# Side-chain changes at a nanobody interface with a bacterial monooxygenase

The nanobody covers a largely hydrophobic surface of the antibiotic biosynthesis monooxygenase from a Geodermatophilaceae bacterium, formed by helices, a loop and the adjoining strand. All structures and effects on binding described here are computed predictions, not laboratory measurements.

Target sequence: MIVVTAFAQVRPDSVDAARAALQRAQEATVTEDGCEAYRFYAAIDDPSAIVAVENWRDLPALQAHLQTPHVADLIGALQDLVVSPIDIQAYDATRVQLG

Starting nanobody: QVQLQESGGGLVQAGGSLRLSCAASEHTVILFNLGWFRQAPGKEREFVAAIAAVASRTYYADSVKGRFTISRDNAKRTQYLQMSSLKPEDTAVYYCAATRDVFRPRLLGSYDYWGQGTQVTVSS

Numbering is sequential along each chain and follows no antibody scheme. Initially, the binder's CDR1 loop lies against target Leu59 and Leu62, CDR2 against the region around target Gln67, and CDR3 along target Ile75 to Gln89. Each step changes binder residues in the template, meaning the best design so far.

## 1. Thr28Tyr/Leu31Glu

In CDR1, Thr28 grazes target Ala90 and Leu31 rests against target Leu62. Introducing Thr28Tyr/Leu31Glu greatly decreases predicted affinity, and the starting design remains the template. The variant cannot be placed reliably on the target. A carboxylate in hydrophobic surroundings is a plausible cause, although the larger tyrosine may contribute.

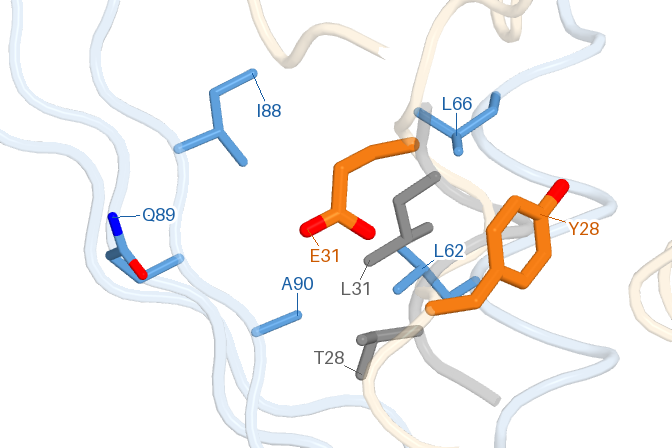
Leu31Glu and Thr28Tyr near target Leu62, Leu66 and Ala90, with old side chains in gray, new ones in orange and target residues in blue. The close-ups each come from a single predicted structure, whose polar contacts are dashed; a bond that most other predictions lack is treated as absent in the text.

## 2. Arg100Ile/Arg104Lys

In CDR3, Arg100 forms a salt bridge with target Asp87 and hydrogen bonds to target Gln89 and the Ile88 backbone, while Arg104 only brushes target Pro85. The predicted effect of Arg100Ile/Arg104Lys on affinity is beneficial, and this variant becomes the template.

Ile100 lies against target Ile88, Lys104 has no persistent partner, and binder Ile30 gains contact with target Gln63. Nonpolar packing may be worth more here than the arginine's polar bonds, which compete with water, but neither change is tested alone.

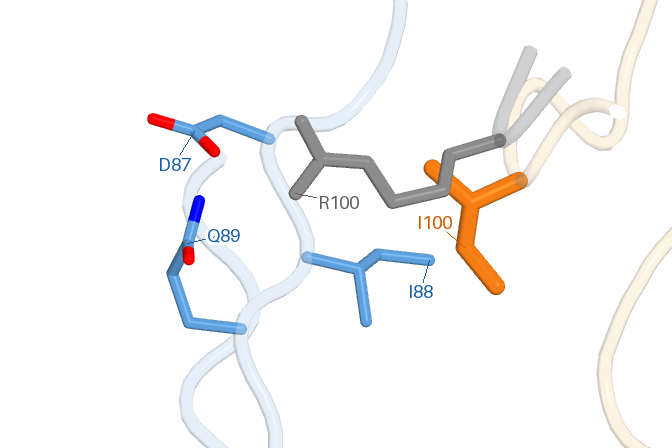
Arg100Ile beside target Asp87, Ile88 and Gln89.

## 3. Ala55Leu/Phe103Tyr

Ala55 in CDR2 shares a backbone-to-backbone hydrogen bond with target Leu66. Phe103 in CDR3 occupies a patch formed by target Ile75, Leu78, Gln79, Val82 and Ile86. With Ala55Leu/Phe103Tyr in place, modelled binding is much weaker than for the template, which is retained.

No dependable binding geometry emerges. The tyrosine hydroxyl may be poorly accommodated in the mostly nonpolar patch, or leucine may obstruct the close approach of the backbones.

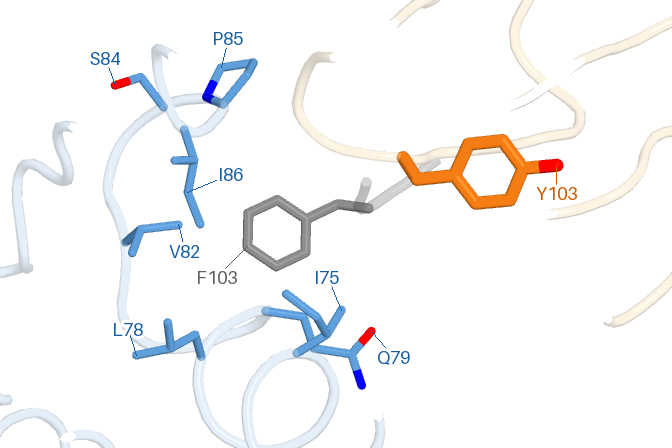
Phe103Tyr, overlaid on the template's pose, among target Ile75, Leu78, Gln79, Val82 and Ile86.

## 4. Val54Thr/Asp101Leu

Val54 in CDR2 contacts target Val71 and Ala72, and Asp101 in CDR3 lies against target Pro85. Introducing Val54Thr/Asp101Leu sharply lowers computed affinity, so neither change is kept. The modelled complex is too uncertain to assign contacts. Threonine preserves valine's shape but brings a hydroxyl to a nonpolar surface, while leucine removes a charge from CDR3; either could be responsible.

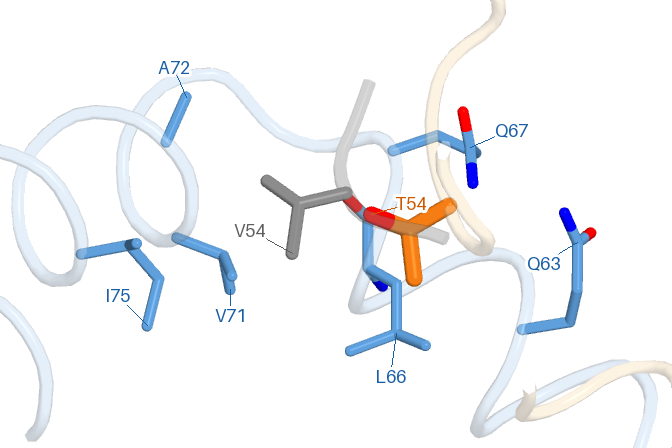
Val54Thr, superimposed on the template's pose, near target Gln67, Val71 and Ala72.

## 5. Ile30Tyr/Phe103Arg

Ile30 in CDR1 touches target Leu59 and Gln63, and Phe103 covers the patch around target Leu78. The expected effect of Ile30Tyr/Phe103Arg on affinity is strongly detrimental, and the template stands. The binder has no well-defined position in the prediction. Stripping water from a charged arginine to fit it among aliphatic side chains is probably costly, though the tyrosine's share is unknown.

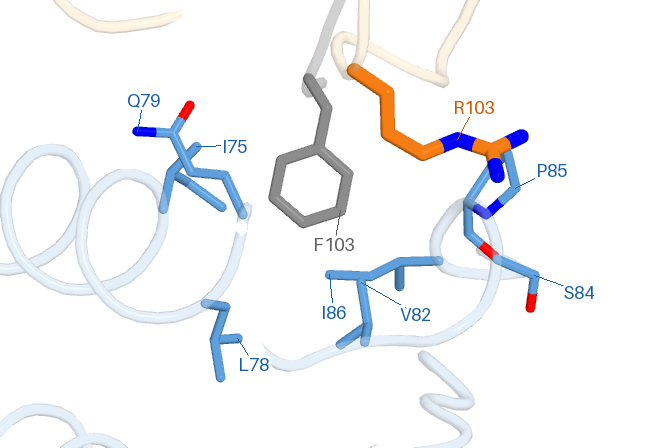
Phe103Arg, overlaid on the template's pose, with target Ile75, Leu78, Val82 and Ile86.

## 6. Leu31Phe/Ile100Phe

In the current template, Leu31 sits among target Leu59, Leu62, Gln63 and Leu66, and Ile100 meets target Ile88. With Leu31Phe/Ile100Phe in place, predicted binding is far weaker than for the template, and both changes are dropped.

Phe31 keeps target Leu62 and Leu66 but exchanges Leu59 and Gln63 for Val4 and Ala90. Phe100 only skims target Ile86 and Ile88, while binder Val54 gains target Ile75. The rings apparently fit less well than the branched side chains, suggesting that shape matters alongside hydrophobicity.

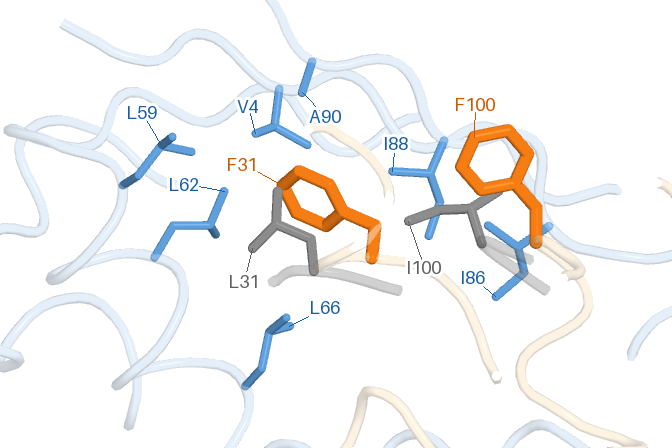
Leu31Phe and Ile100Phe with target Val4, Leu59, Leu62, Leu66, Ile88 and Ala90.

## 7. Ser56Arg/Phe103Leu

Ser56 in CDR2 hydrogen bonds to target Gln67 through both backbone and side chain, and Phe103 fills the patch between target Ile75 and Ile86. Introducing Ser56Arg/Phe103Leu greatly reduces modelled affinity, leaving the template as it is.

Arg56 keeps only the backbone bond, although the backbone of binder Ala55 gains one to target Gln67. Leu103 reaches target Gln79 and Ile86 but loses Ile75, Leu78 and Val82. The missing hydroxyl bond and the incompletely covered patch probably both contribute.

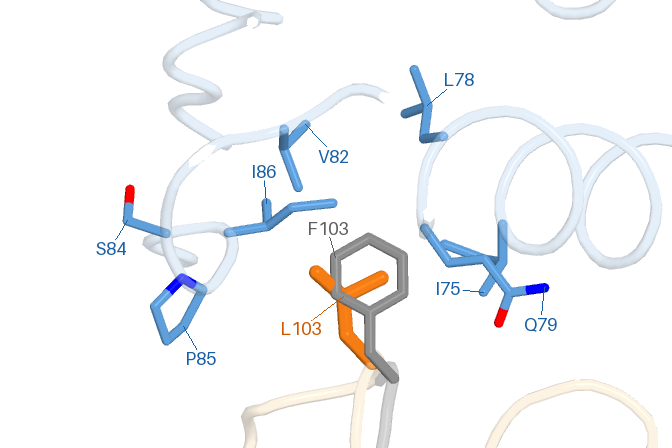
Phe103Leu among target Ile75, Leu78, Gln79, Val82 and Ile86.

## 8. Asp101Lys/Phe103Met

Asp101 rests on target Pro85, next to the patch occupied by Phe103. The computed effect of Asp101Lys/Phe103Met on affinity is detrimental, and the variant is set aside.

Met103 reaches the same target residues as phenylalanine, whereas Lys101 leaves target Pro85 and makes only glancing contact with Ile86. The decline may reflect that lost contact, the charge reversal, or the cost of immobilizing a flexible methionine in place of a rigid ring.

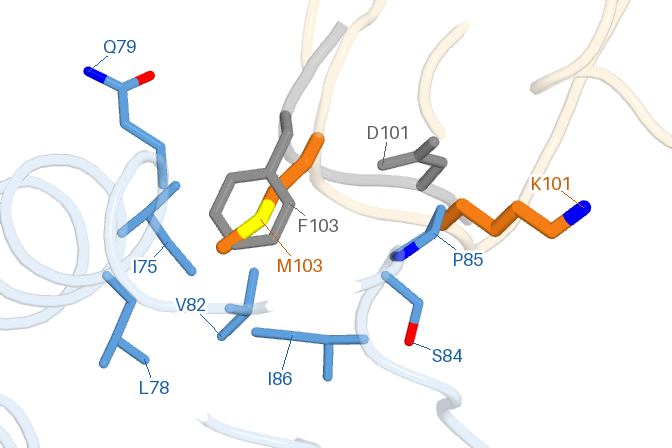
Phe103Met and Asp101Lys with target Ile75, Leu78, Val82, Pro85 and Ile86.

## 9. Ile30Met/Phe103Tyr

Ile30 lies against target Leu59 and Gln63, and Phe103 against the patch around target Leu78. With Ile30Met/Phe103Tyr in place, binding is expected to be much weaker than for the template, which carries forward. The prediction yields no trustworthy contacts. Tyr103 is shared with step 3, which casts suspicion on its hydroxyl, but each variant carries another change as well.

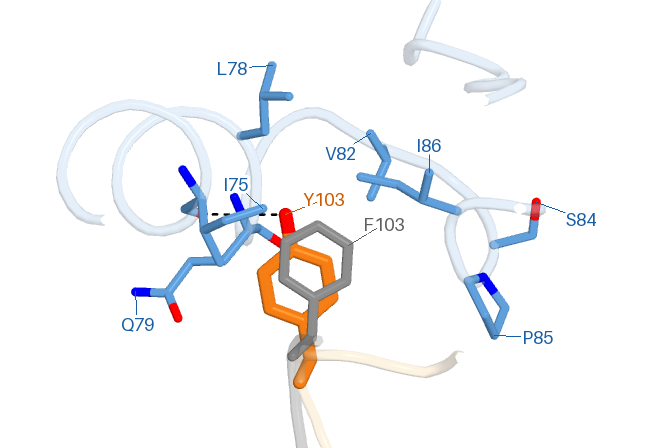
Phe103Tyr beside target Ile75, Leu78, Gln79, Val82 and Ile86.

## 10. Ala53Ile/Val54Leu

The backbone of Ala53 hydrogen bonds to target Gln67, and neighbouring Val54 touches target Val71 and Ala72. Introducing Ala53Ile/Val54Leu causes a large drop in predicted affinity, and the template is unchanged. The binder's placement becomes uncertain. Both changes add bulk without adding polarity, so CDR2 may lie too close to the target helices to accept larger side chains.

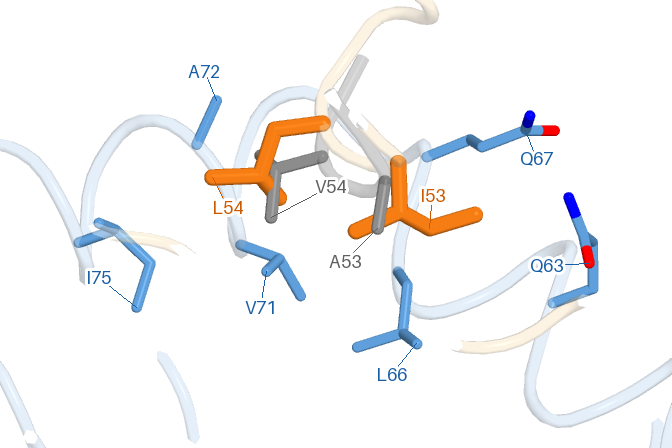
Val54Leu and Ala53Ile near target Gln67, Val71, Ala72 and Ile75.

## 11. Leu31Ile/Val54Asp

Leu31 nestles among target Leu59, Leu62, Gln63 and Leu66, while Val54 meets target Val71 and Ala72. The modelled effect of Leu31Ile/Val54Asp on affinity is severely detrimental, and the pair is discarded. No reliable complex is obtained. Aspartate would put a charge against nonpolar side chains, and isoleucine, which branches nearer the backbone, may not reproduce leucine's fit.

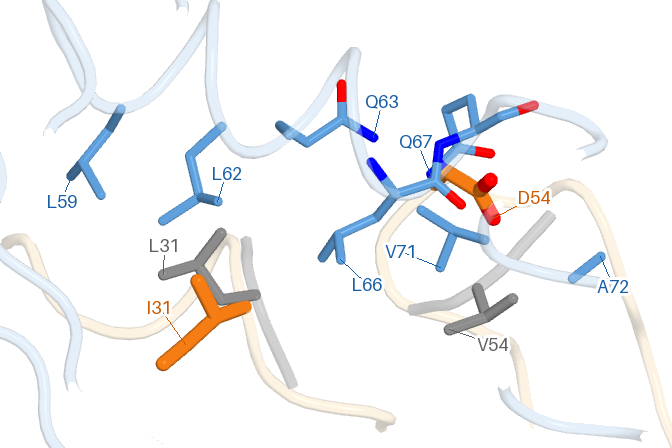
Val54Asp and Leu31Ile, overlaid on the template's pose, with target Leu59, Leu62, Leu66, Val71 and Ala72.

## 12. His27Met/Asp101Glu

His27 in CDR1 contacts target Leu59, and Asp101 contacts target Pro85. With His27Met/Asp101Glu in place, predicted binding is stronger than for the template, which this variant now replaces.

Met27 and Glu101 keep the same partners, so the contacts alone do not explain the gain. Methionine may suit a leucine surface better than the more polar histidine, and glutamate's extra methylene may lie more easily against proline while preserving the charge. Their contributions cannot be separated.

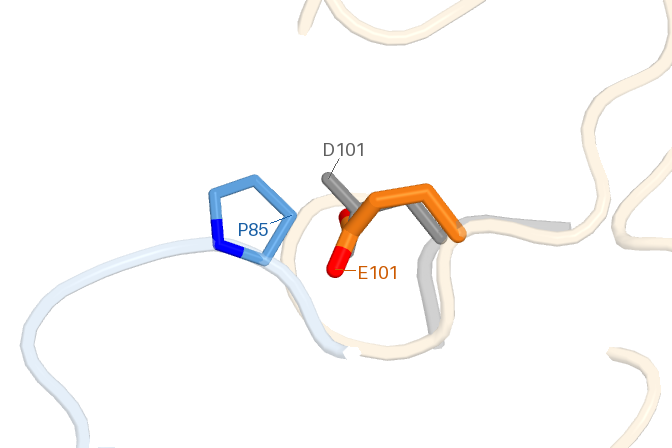
Asp101Glu beside target Pro85.

## 13. Val54Phe/Phe103Gly

Val54 sits on target Val71 and Ala72, and Phe103 spans the patch from target Ile75 to Ile86. Introducing Val54Phe/Phe103Gly greatly decreases expected affinity, so the template from step 12 is kept. The binding arrangement is unresolved. Glycine removes the side chain that fills the patch and may loosen CDR3, while a ring at position 54 could crowd the target helices.

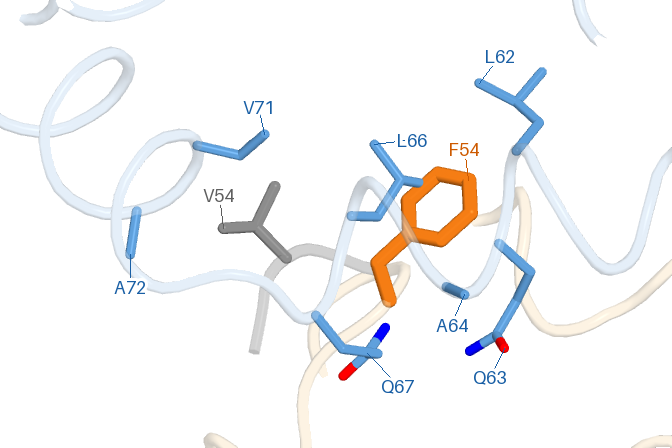
Val54Phe, superimposed on the template's pose, near target Gln63, Leu66, Gln67, Val71 and Ala72.

## 14. Leu31Tyr/Ser56Tyr

Leu31 contacts the helical face from target Leu59 to Leu66, and Ser56 hydrogen bonds to target Gln67. The predicted effect of Leu31Tyr/Ser56Tyr on affinity is highly detrimental, and neither change is adopted. New contacts cannot be assigned with confidence. As in step 6, a ring may fit poorly at position 31, and tyrosine is unlikely to place its hydroxyl where serine does.

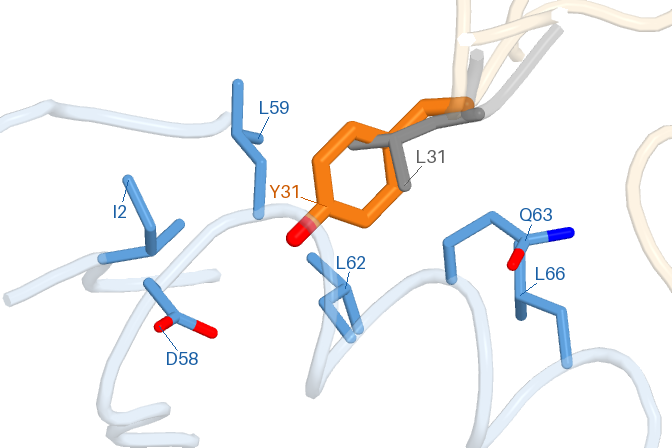
Leu31Tyr, overlaid on the template's pose, among target Leu59, Leu62, Gln63 and Leu66.

## 15. Val54Leu/Phe103Leu

Val54 touches target Val71 and Ala72, and Phe103 occupies the patch around target Leu78. With Val54Leu/Phe103Leu in place, computed binding is far weaker than for the template, which stays. The binder finds no convincing position. Both changes also appear in unfavorable pairs in steps 7 and 10, consistent with these sites needing a particular shape as well as nonpolar character.

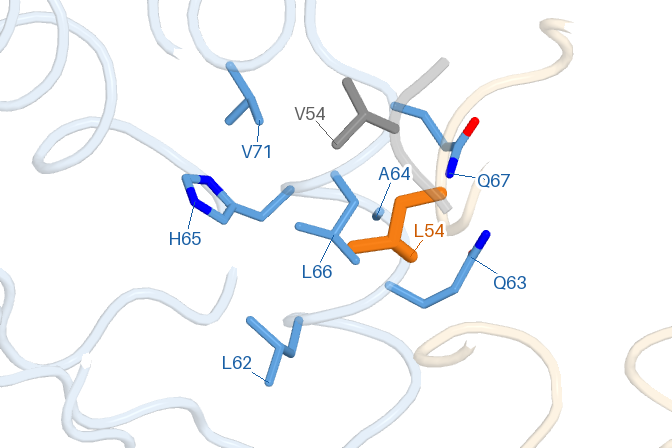
Val54Leu, superimposed on the template's pose, near target Gln63, Leu66, Gln67 and Val71.

## 16. Ile100Phe/Glu101Met

Ile100 lies against target Ile88, and Glu101 against target Pro85. Introducing Ile100Phe/Glu101Met steeply lowers predicted affinity, and the template is retained. The interface is too uncertain to describe. Phenylalanine makes only marginal contact from position 100 in step 6 and may fit poorly again. Losing the acidic residue at 101, as in steps 4 and 8, could also matter.

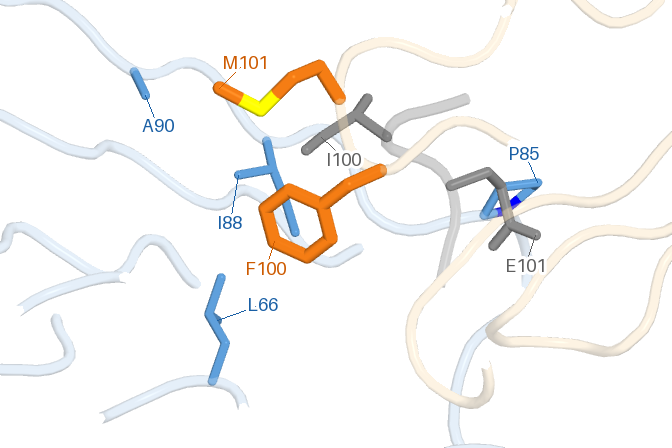
Ile100Phe and Glu101Met with target Leu66, Pro85, Ile88 and Ala90.

## 17. Ala53Thr/Phe103Asn

Ala53 bonds through its backbone to target Gln67, and Phe103 covers target Leu78 and its neighbours. The expected effect of Ala53Thr/Phe103Asn on affinity is strongly detrimental, so the template stands. No secure placement is found. Asparagine is probably too small and polar for the patch, and branched threonine may disturb the conformation of CDR2.

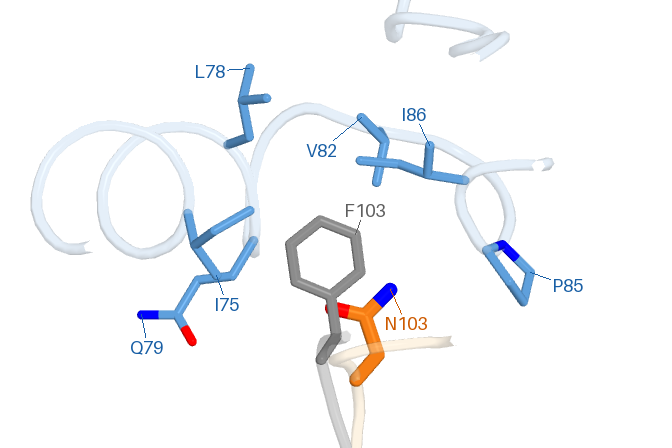
Phe103Asn, overlaid on the template's pose, with target Ile75, Leu78, Gln79, Val82 and Ile86.

## 18. Ser56Asn/Phe103Leu

Ser56 engages target Gln67 through backbone and hydroxyl, and Phe103 bridges the patch from target Ile75 to Ile86. With Ser56Asn/Phe103Leu in place, modelled binding is weaker than for the template, and the pair is not kept.

As in step 7, position 56 retains only its backbone bond, binder Ala55 gains a backbone bond to target Gln67, and Leu103 reaches just target Gln79 and Ile86. The smaller loss suggests that asparagine is better tolerated than arginine, although the two steps start from different templates.

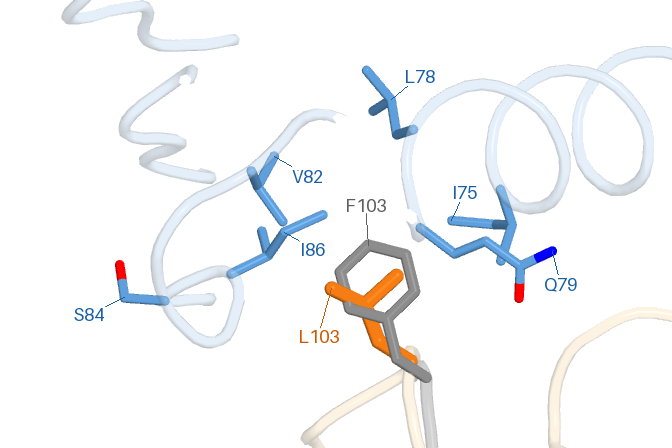
Phe103Leu beside target Ile75, Leu78, Gln79, Val82 and Ile86.

## The resulting design and the target's preferences

The best design overall comes from step 12 and carries His27Met/Arg100Ile/Asp101Glu/Arg104Lys. It is predicted to bind far better than the starting nanobody, with a confidently modelled interface.

Final nanobody: QVQLQESGGGLVQAGGSLRLSCAASEMTVILFNLGWFRQAPGKEREFVAAIAAVASRTYYADSVKGRFTISRDNAKRTQYLQMSSLKPEDTAVYYCAATIEVFKPRLLGSYDYWGQGTQVTVSS

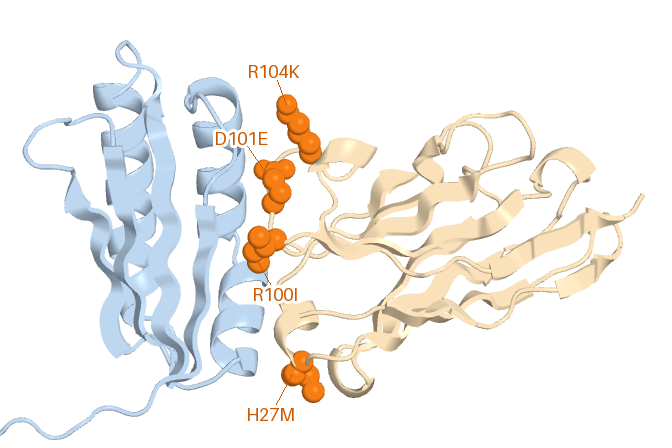
The whole final complex, with the target in pale blue, the binder in pale orange and side chains that differ from the start as orange spheres.

Because every change is made in a pair, preferences at single positions are inferences. In CDR1, the predictions favor nonpolar, nonaromatic side chains, with Met27, Ile30 and Leu31 covering the target helix from Leu59 to Leu66. In CDR2 they favor compact residues: Ala53, Ala55 and Ser56 supply hydrogen bonds to target Leu66 or Gln67, and Val54 fits against target Val71 and Ala72.

In CDR3, they favor isoleucine at 100 against target Ile88, an acidic residue at 101 beside target Pro85, and phenylalanine at 103 across target Ile75, Leu78, Gln79, Val82 and Ile86. Binder Val102 also contacts target Ile75 but is never varied. The predictions argue against aromatic rings at 31 or 100, added bulk in CDR2, polar or charged groups at 31, 54 or 103, and smaller residues that leave the patch beneath Phe103 partly uncovered.